# Mutating a nanobody against a Paenibacillus larvae toxin-like protein

The target is a toxin-like protein from Paenibacillus larvae: MKKFLKSICITMTLAVALSTTALASEAGPNLKATYENSEIERQQSSVEFGQIANTEGGISARSYETMATGESLIYKTPAVTPTLIGTGSTTPKNWKYSTTAQNGLFLFNGGWVGKAIGQKGLGTPGKSSSASSIIYTPGIWRSITNHSVAYSFRIFYAESAKNL

The starting nanobody, numbered sequentially along its chain, is: QVQLQESGGGLVQPGGSLRLSCAASGSVSDIVLMGWYRQAPGKQRELVAAIVEDVSTLYADSVKGRFTISRDNAKNTVYLQMNSLKPEDTAVYYCTALIRSSRRFYWGQGTQVTVSS

The two are predicted to dock like this:
Amino acid sequence: MKKFLKSICITMTLAVALSTTALASEAGPNLKATYENSEIERQQSSVEFGQIANTEGGISARSYETMATGESLIYKTPAVTPTLIGTGSTTPKNWKYSTTAQNGLFLFNGGWVGKAIGQKGLGTPGKSSSASSIIYTPGIWRSITNHSVAYSFRIFYAESAKNL
Amino acid sequence: QVQLQESGGGLVQPGGSLRLSCAASGSVSDIVLMGWYRQAPGKQRELVAAIVEDVSTLYADSVKGRFTISRDNAKNTVYLQMNSLKPEDTAVYYCTALIRSSRRFYWGQGTQVTVSS
Repeated sequence: MKKFLKSICITMTLAVALSTTALASEAGPNLKATYENSEIERQQSSVEFGQIANTEGGISARSYETMATGESLIYKTPAVTPTLIGTGSTTPKNWKYSTTAQNGLFLFNGGWVGKAIGQKGLGTPGKSSSASSIIYTPGIWRSITNHSVAYSFRIFYAESAKNL
Repeated sequence: QVQLQESGGGLVQPGGSLRLSCAASGSVSDIVLMGWYRQAPGKQRELVAAIVEDVSTLYADSVKGRFTISRDNAKNTVYLQMNSLKPEDTAVYYCTALIRSSRRFYWGQGTQVTVSS
């Protein structure tokens, strides 16, 4: 079931309509620490996901391996008016696996609000990537990527994220 | 350490085409992004196009459908094919590369593109 992807896609649909006009926001004391200590404080910028039986050693080698690595990164250009660039990639561990990646840039405002969304990258089969960008405004920013890997009628999903 | 060398700028009439090249040298194995920014007189430097992880592309809305970015990984060179050029494309075009490990952007010296009759 693709509820996770639908939820993320709904959250990320605001990307292209957003302007470069920014409202200044100020964090109170310890606000950054509060957000870093949220229930999802452990943001995994690189995540291994998917599960498949390892058949390299023949039928007697019955073990399981992950199928792909998902990664999110975020960068700010050094300029008077910086650009944020969010990147995401899904790297399969086998050339037969199909993957997707969709990256977005999120600003915290009572929750993570999507401000930019990249085009969904496809690897059918193979690696996929997605990138998004926006003119920087002050605040707490996160790059989030939704990942998938698929093979033989099975599909697995993961999210990776990286704070600025 | 990465050094970037641009070429291909110049003067062109509206509707014309130019192809910019940017060769990267030095510690090039760790490049996650290569691309082009531009700065017109009196304006802020803005993203024009970038290629990310060698497969994903970003374009400014003002150049979509007219500009195409590509990369030759063997030469660590990025190209910007600029078609249907307009006077508002006049700017200094800067090549940039983002290095994964250092998280630093490296910049070329810039090449002038002038679109005028």

Every structure and outcome here is computed from predicted models of the interface, and none is measured.

## Trial 1: valine 52 to isoleucine

The starting binder has no reliably predicted position on the target, so its contacts are unknown. If isoleucine replaces its Val52, in CDR2, is the complex more or less stable?

Less stable, by prediction. The extra methyl group leaves the placement uncertain, and the starting design remains the parent sequence.

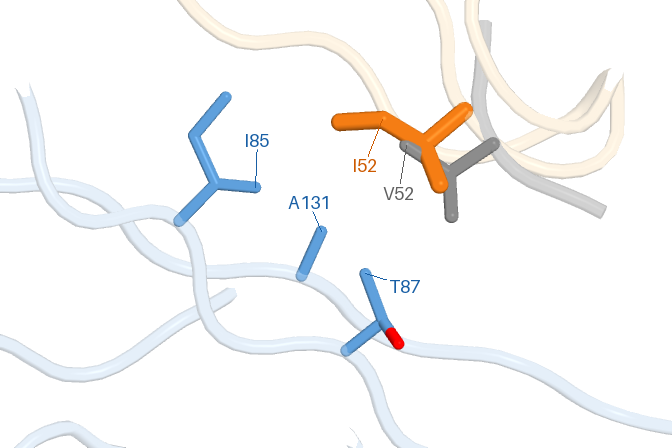
Binder valine 52 to isoleucine, with the old side chain gray, the new one orange, and target Ile85, Thr87 and Ala131 blue. The close-ups each come from a single predicted structure, whose polar contacts are dashed; a bond that most other predictions lack is treated as absent in the text.

## Trial 2: valine 55 to threonine, leucine 58 to methionine, arginine 100 to serine

CDR2 gains a hydroxyl and a flexible side chain, while CDR3 gives up a positive charge. Should we expect this variant to keep, gain or lose binding?

It is predicted to lose binding. With no dependable pose, contacts cannot tell us why.

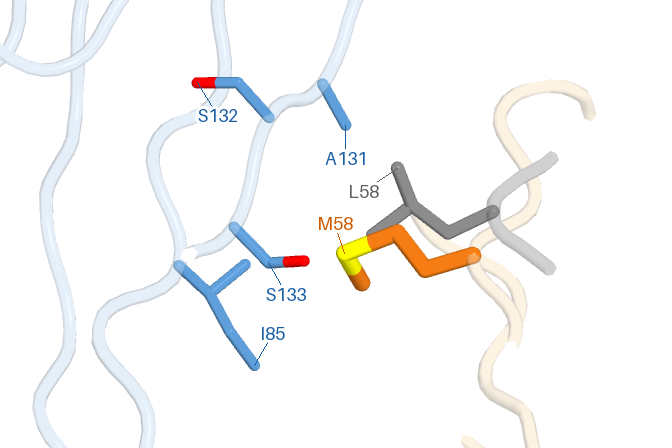
Binder leucine 58 to methionine, with target Ile85, Ala131 and Ser133.

## Trial 3: leucine 98 to tyrosine, arginine 103 to lysine

In CDR3, one mutation adds an aromatic ring and the other preserves a charge. Would you keep this variant or drop it?

Drop it; predicted binding suffers, and the binder's position stays unresolved.

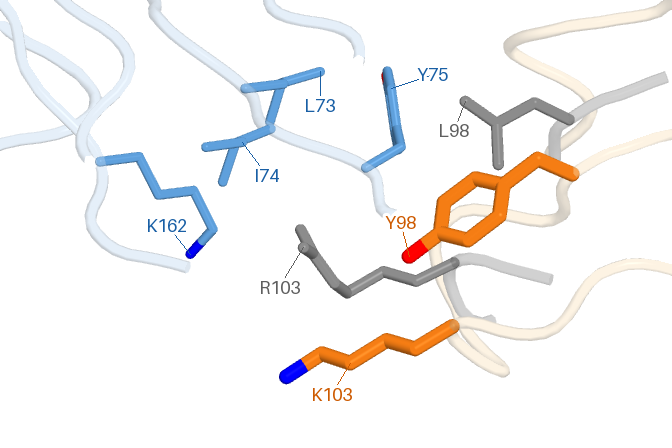
Binder leucine 98 to tyrosine and arginine 103 to lysine, with target Leu73, Tyr75 and Lys162.

## Trial 4: serine 56 to isoleucine, arginine 100 to serine, phenylalanine 105 to methionine

If CDR2 becomes more hydrophobic while CDR3 loses a charge and a ring, what happens to the stability of the complex?

It is predicted to fall, with no trustworthy interface to explain the loss.

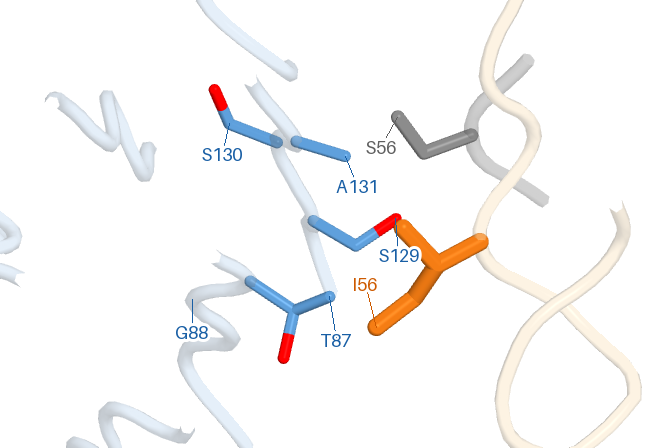
Binder serine 56 to isoleucine, with target Thr87, Ser129 and Ala131.

## Trial 5: phenylalanine 105 to asparagine

A small polar amide replaces an aromatic ring in CDR3. Is binding likely to hold, rise or fall?

Computed binding falls. The binder still settles nowhere in particular.

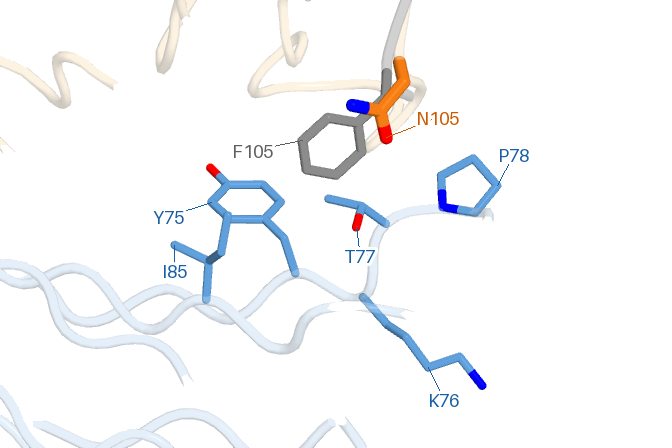
Binder phenylalanine 105 to asparagine, with target Tyr75, Thr77 and Pro78.

## Trial 6: valine 32 to isoleucine, arginine 103 to isoleucine

CDR1 and CDR3 both become more hydrophobic. Is this pair worth keeping?

No; modelled binding weakens, and the added nonpolar surface produces no definite pose.

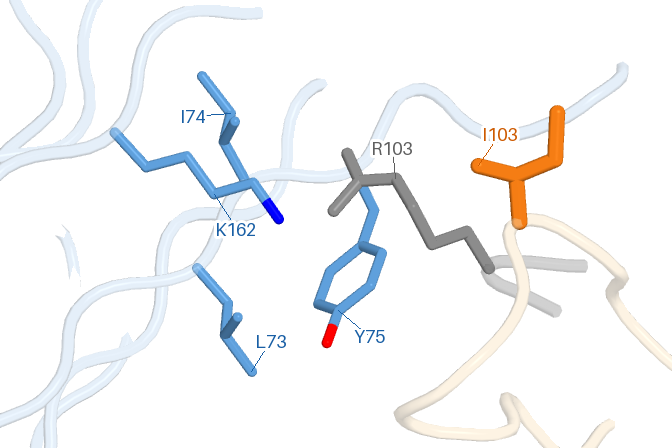
Binder arginine 103 to isoleucine, with target Leu73, Tyr75 and Lys162.

## Trial 7: leucine 58 to tryptophan

With the largest aromatic side chain at this CDR2 position, would the complex be more stable or less?

It is expected to be less stable. The placement remains unclear, and the parent sequence is still the original.

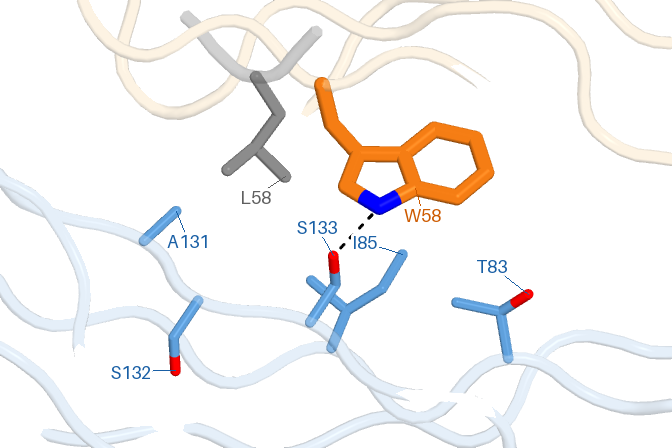
Binder leucine 58 to tryptophan, with target Thr83, Ile85 and Ser133.

## Trial 8: aspartate 54 to glutamate, leucine 98 to phenylalanine, arginine 103 to threonine

An acidic side chain lengthens in CDR2, while CDR3 gains a ring and sheds a charge. Do you expect binding to be kept, gained or lost?

A gain is predicted, and this becomes the parent sequence. The binder now has a defined pose, with its Phe98 against target Tyr75, while its Glu54 and Thr103 make no consistent contact. Packing between the two rings is a plausible cause, but the three mutations arrive together, so none can take sole credit.

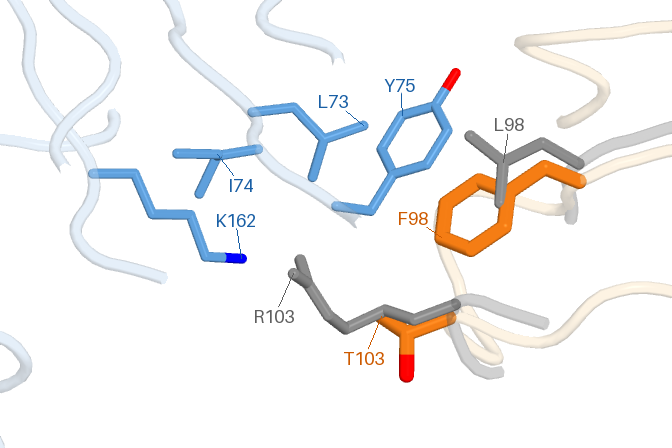
Binder leucine 98 to phenylalanine and arginine 103 to threonine, with target Leu73, Tyr75 and Lys162.

## Trial 9: leucine 58 to arginine, phenylalanine 98 to tyrosine

Binder Leu58 rests on target Ile85 and Ser133, and binder Phe98 on target Tyr75. Would you accept a charge at the first position and a hydroxyl at the second?

Reject them; predicted binding suffers badly. The defined pose disappears, perhaps because a charge beside a hydrophobic isoleucine, or a hydroxyl without a partner, is costly to bury.

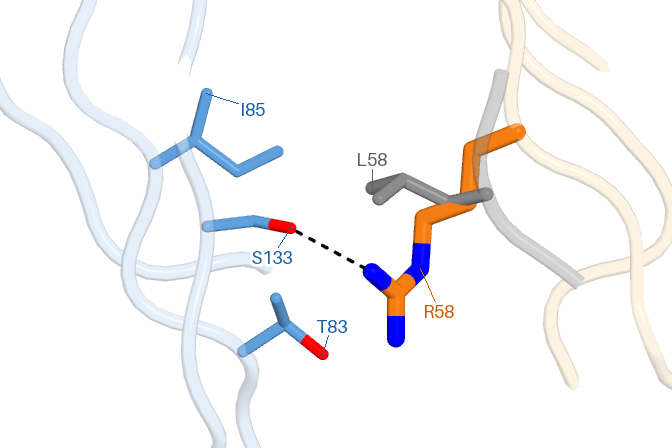
Binder leucine 58 to arginine, with target Thr83, Ile85 and Ser133.

## Trial 10: leucine 33 to phenylalanine, leucine 58 to phenylalanine, phenylalanine 98 to serine

Binder Leu33, in CDR1, shares target Tyr75 with binder Phe98, while binder Leu58 meets target Ile85 and Ser133. Does adding two rings and removing one stabilize or destabilize the complex?

The modelled complex is far less stable and has no reliable pose. Serine probably cannot cover the tyrosine as phenylalanine does, and the new rings may crowd their neighbours.

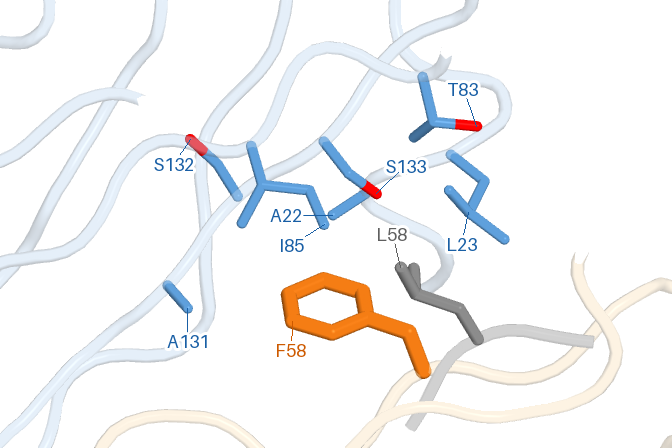
Binder leucine 58 to phenylalanine, with target Thr83, Ile85 and Ser133.

## Trial 11: valine 52 to isoleucine, threonine 57 to proline, phenylalanine 98 to leucine

In the binder, Val52 touches target Ala131, Thr57 in CDR2 has no regular partner, and Phe98 touches target Tyr75. Will this variant keep, gain or lose binding?

A large loss is predicted. The placement becomes uncertain again, which could reflect the missing ring, proline's restriction of the backbone, or both.

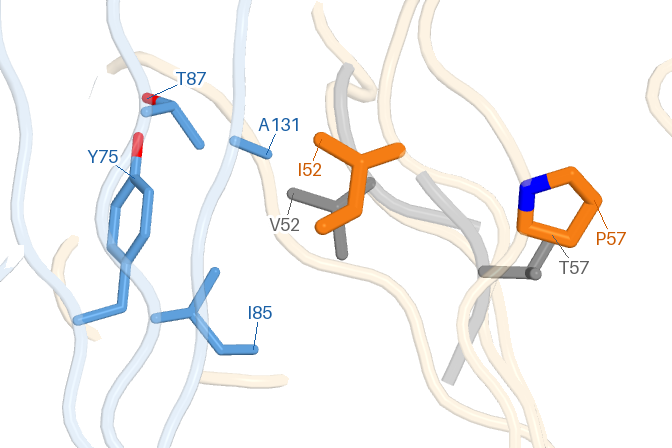
Binder valine 52 to isoleucine and threonine 57 to proline, with target Ile85, Thr87 and Ala131.

## Trial 12: leucine 33 to alanine, phenylalanine 98 to valine

Both binder residues lie against target Tyr75, and both replacements are smaller. Do we keep the variant or drop it?

We drop it; computed binding falls sharply. No clear pose survives, possibly because the shorter side chains leave the tyrosine poorly covered.

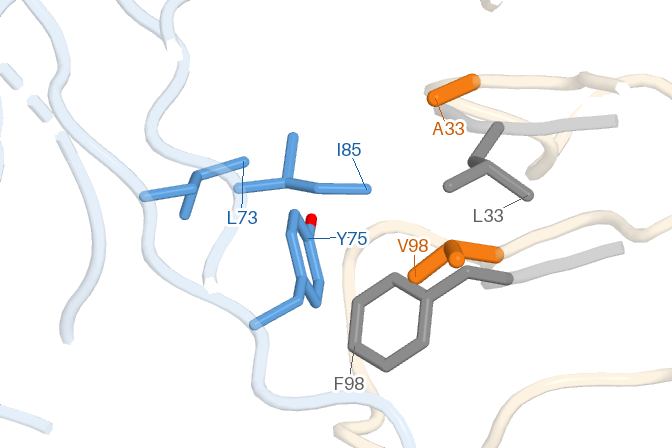
Binder leucine 33 to alanine and phenylalanine 98 to valine, with target Leu73, Tyr75 and Ile85.

## Trial 13: leucine 33 to glutamate

Binder Leu33 makes a nonpolar contact with target Tyr75. If an acidic residue takes its place, is the complex more or less stable?

More stable, by prediction, and the mutation joins the parent sequence. Glu33 keeps the packing and adds a hydrogen bond to that tyrosine. This probably explains the gain: tyrosine offers both a ring and a hydrogen-bond donor, which glutamate can match with its methylene groups and carboxylate.

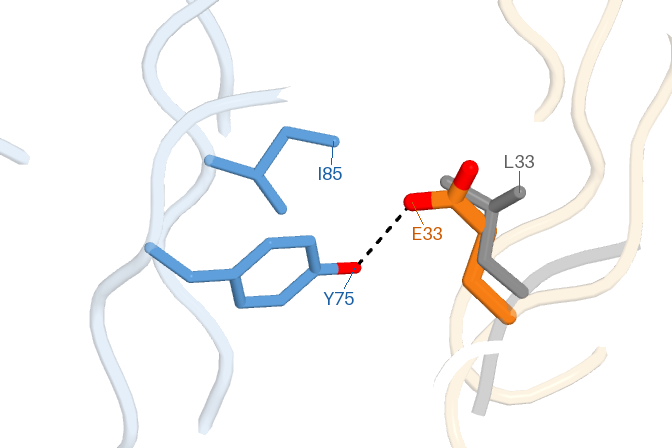
Binder leucine 33 to glutamate, with target Tyr75 and Ile85.

## Trial 14: phenylalanine 98 to methionine

Binder Phe98 still sits against target Tyr75. With a flexible hydrophobic chain there, should binding hold, rise or fall?

It is expected to fall, so phenylalanine stays. Met98 reaches the same tyrosine, so no lost partner explains the result. Since this mutation is made alone, it suggests that a flat, rigid ring fits the spot better.

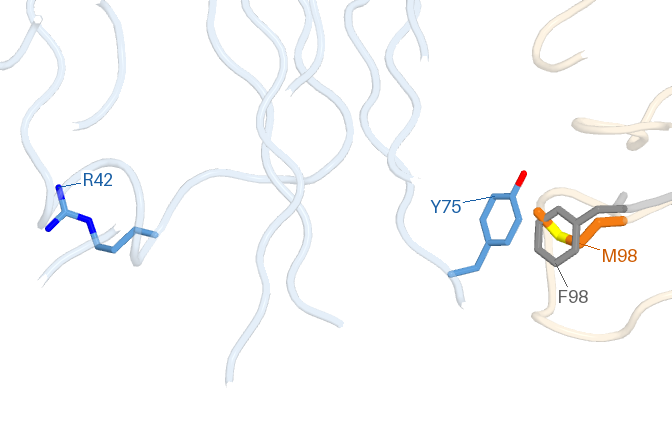
Binder phenylalanine 98 to methionine, with target Arg42 and Tyr75.

## Trial 15: valine 55 to alanine, serine 56 to alanine, arginine 100 to leucine

Binder Val55 leans on target Ser129, and binder Ser56 grazes target Ala131. Binder Arg100 lies along target Glu71 and Leu73 and forms a salt bridge with the glutamate, though the target's positive Lys127 is close by. Would you carry these mutations forward?

Leave them behind; predicted binding is far weaker. Ala56 gains a backbone hydrogen bond to target Ser129 and packs against target Ser129, Ser130 and Ala131. However, Ala55 only brushes that first serine, and Leu100 has no lasting contact. The binder also shifts, separating its Tyr37 from target Pro78 and its Val52 from target Ile85. The lost salt bridge and packing probably outweigh the gains, though no mutation is isolated.

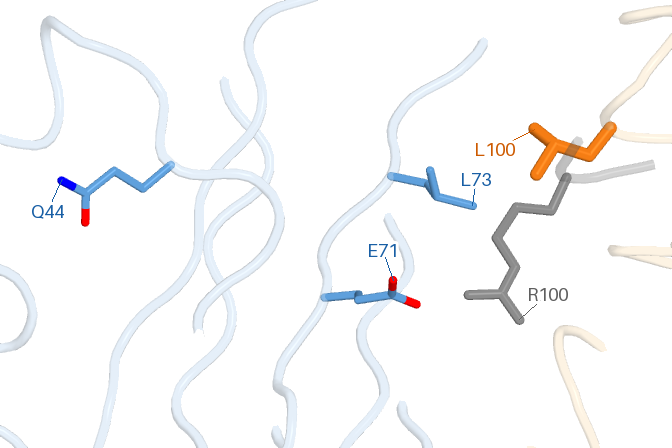
Binder arginine 100 to leucine, with target Gln44, Glu71 and Leu73.

## Trial 16: valine 52 to isoleucine, phenylalanine 105 to tyrosine

Binder Val52 contacts target Ile85 and Ala131, and binder Phe105 spans target Tyr75, Thr77 and Pro78. If each grows a little, does the complex become more or less stable?

It is modelled as more stable, and both mutations are kept. Ile52 and Tyr105 retain the same partners, while binder Leu58 loses touch with target Ile85, so the contacts do not explain the gain. Isoleucine 52 alone is unfavorable in the starting design, so either Tyr105 supplies the benefit or the isoleucine's effect depends on the surrounding sequence.

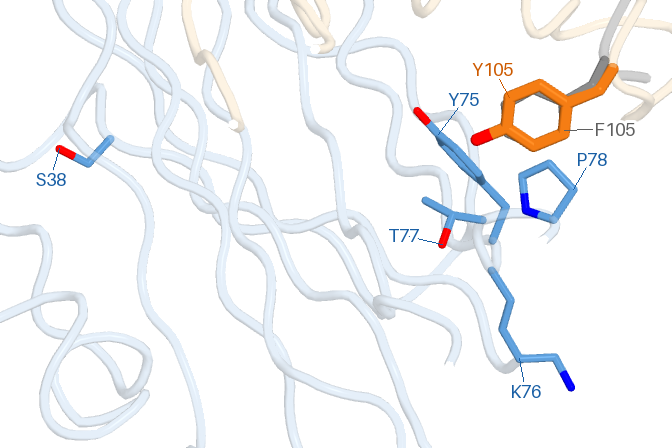
Binder phenylalanine 105 to tyrosine, with target Tyr75, Thr77 and Pro78.

## What this target wants from a binder

The best design comes from trial 16 and carries Glu33, Ile52, Glu54, Phe98, Thr103 and Tyr105. It has a confidently modelled interface and is predicted to bind far better than the start.

Its sequence is: QVQLQESGGGLVQPGGSLRLSCAASGSVSDIVEMGWYRQAPGKQRELVAAIIEEVSTLYADSVKGRFTISRDNAKNTVYLQMNSLKPEDTAVYYCTAFIRSSTRYYWGQGTQVTVSS

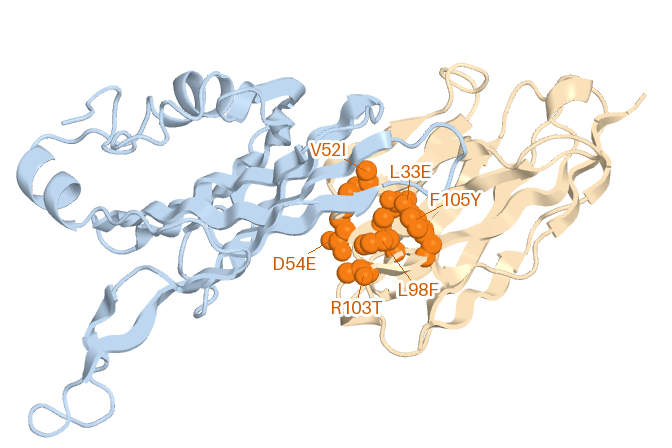
The whole final complex, with the target pale blue, the binder pale orange, and side chains that differ from the start as orange spheres.

The predictions favor a binder built around target Tyr75. Phenylalanine at binder position 98 packs against it, and glutamate at 33 both packs and hydrogen-bonds, with each preference supported by a single mutation. Binder Val32 adds contact with target Leu73 and Tyr75. An aromatic ring at binder position 105 reaches from that tyrosine to the target loop at Thr77 and Pro78. The binder's framework meets this loop too, with Tyr37 and Trp107 on target Pro78 and Gln44 on target Val80.

Along the target's strands, the favored design places branched hydrophobic CDR2 residues: Ile52 on target Ile85 and Ala131, Val55 on target Ser129 and Ser130, and Leu58 on target Ser133. Binder Glu53 touches target Thr87, and binder Arg100 supplies a positive charge for target Glu71.

The predictions disfavor every tested replacement of binder Phe98. They also argue against bulk or charge at 58, proline at 57 and removing Arg100, although that evidence comes mostly from combined mutations and is less certain.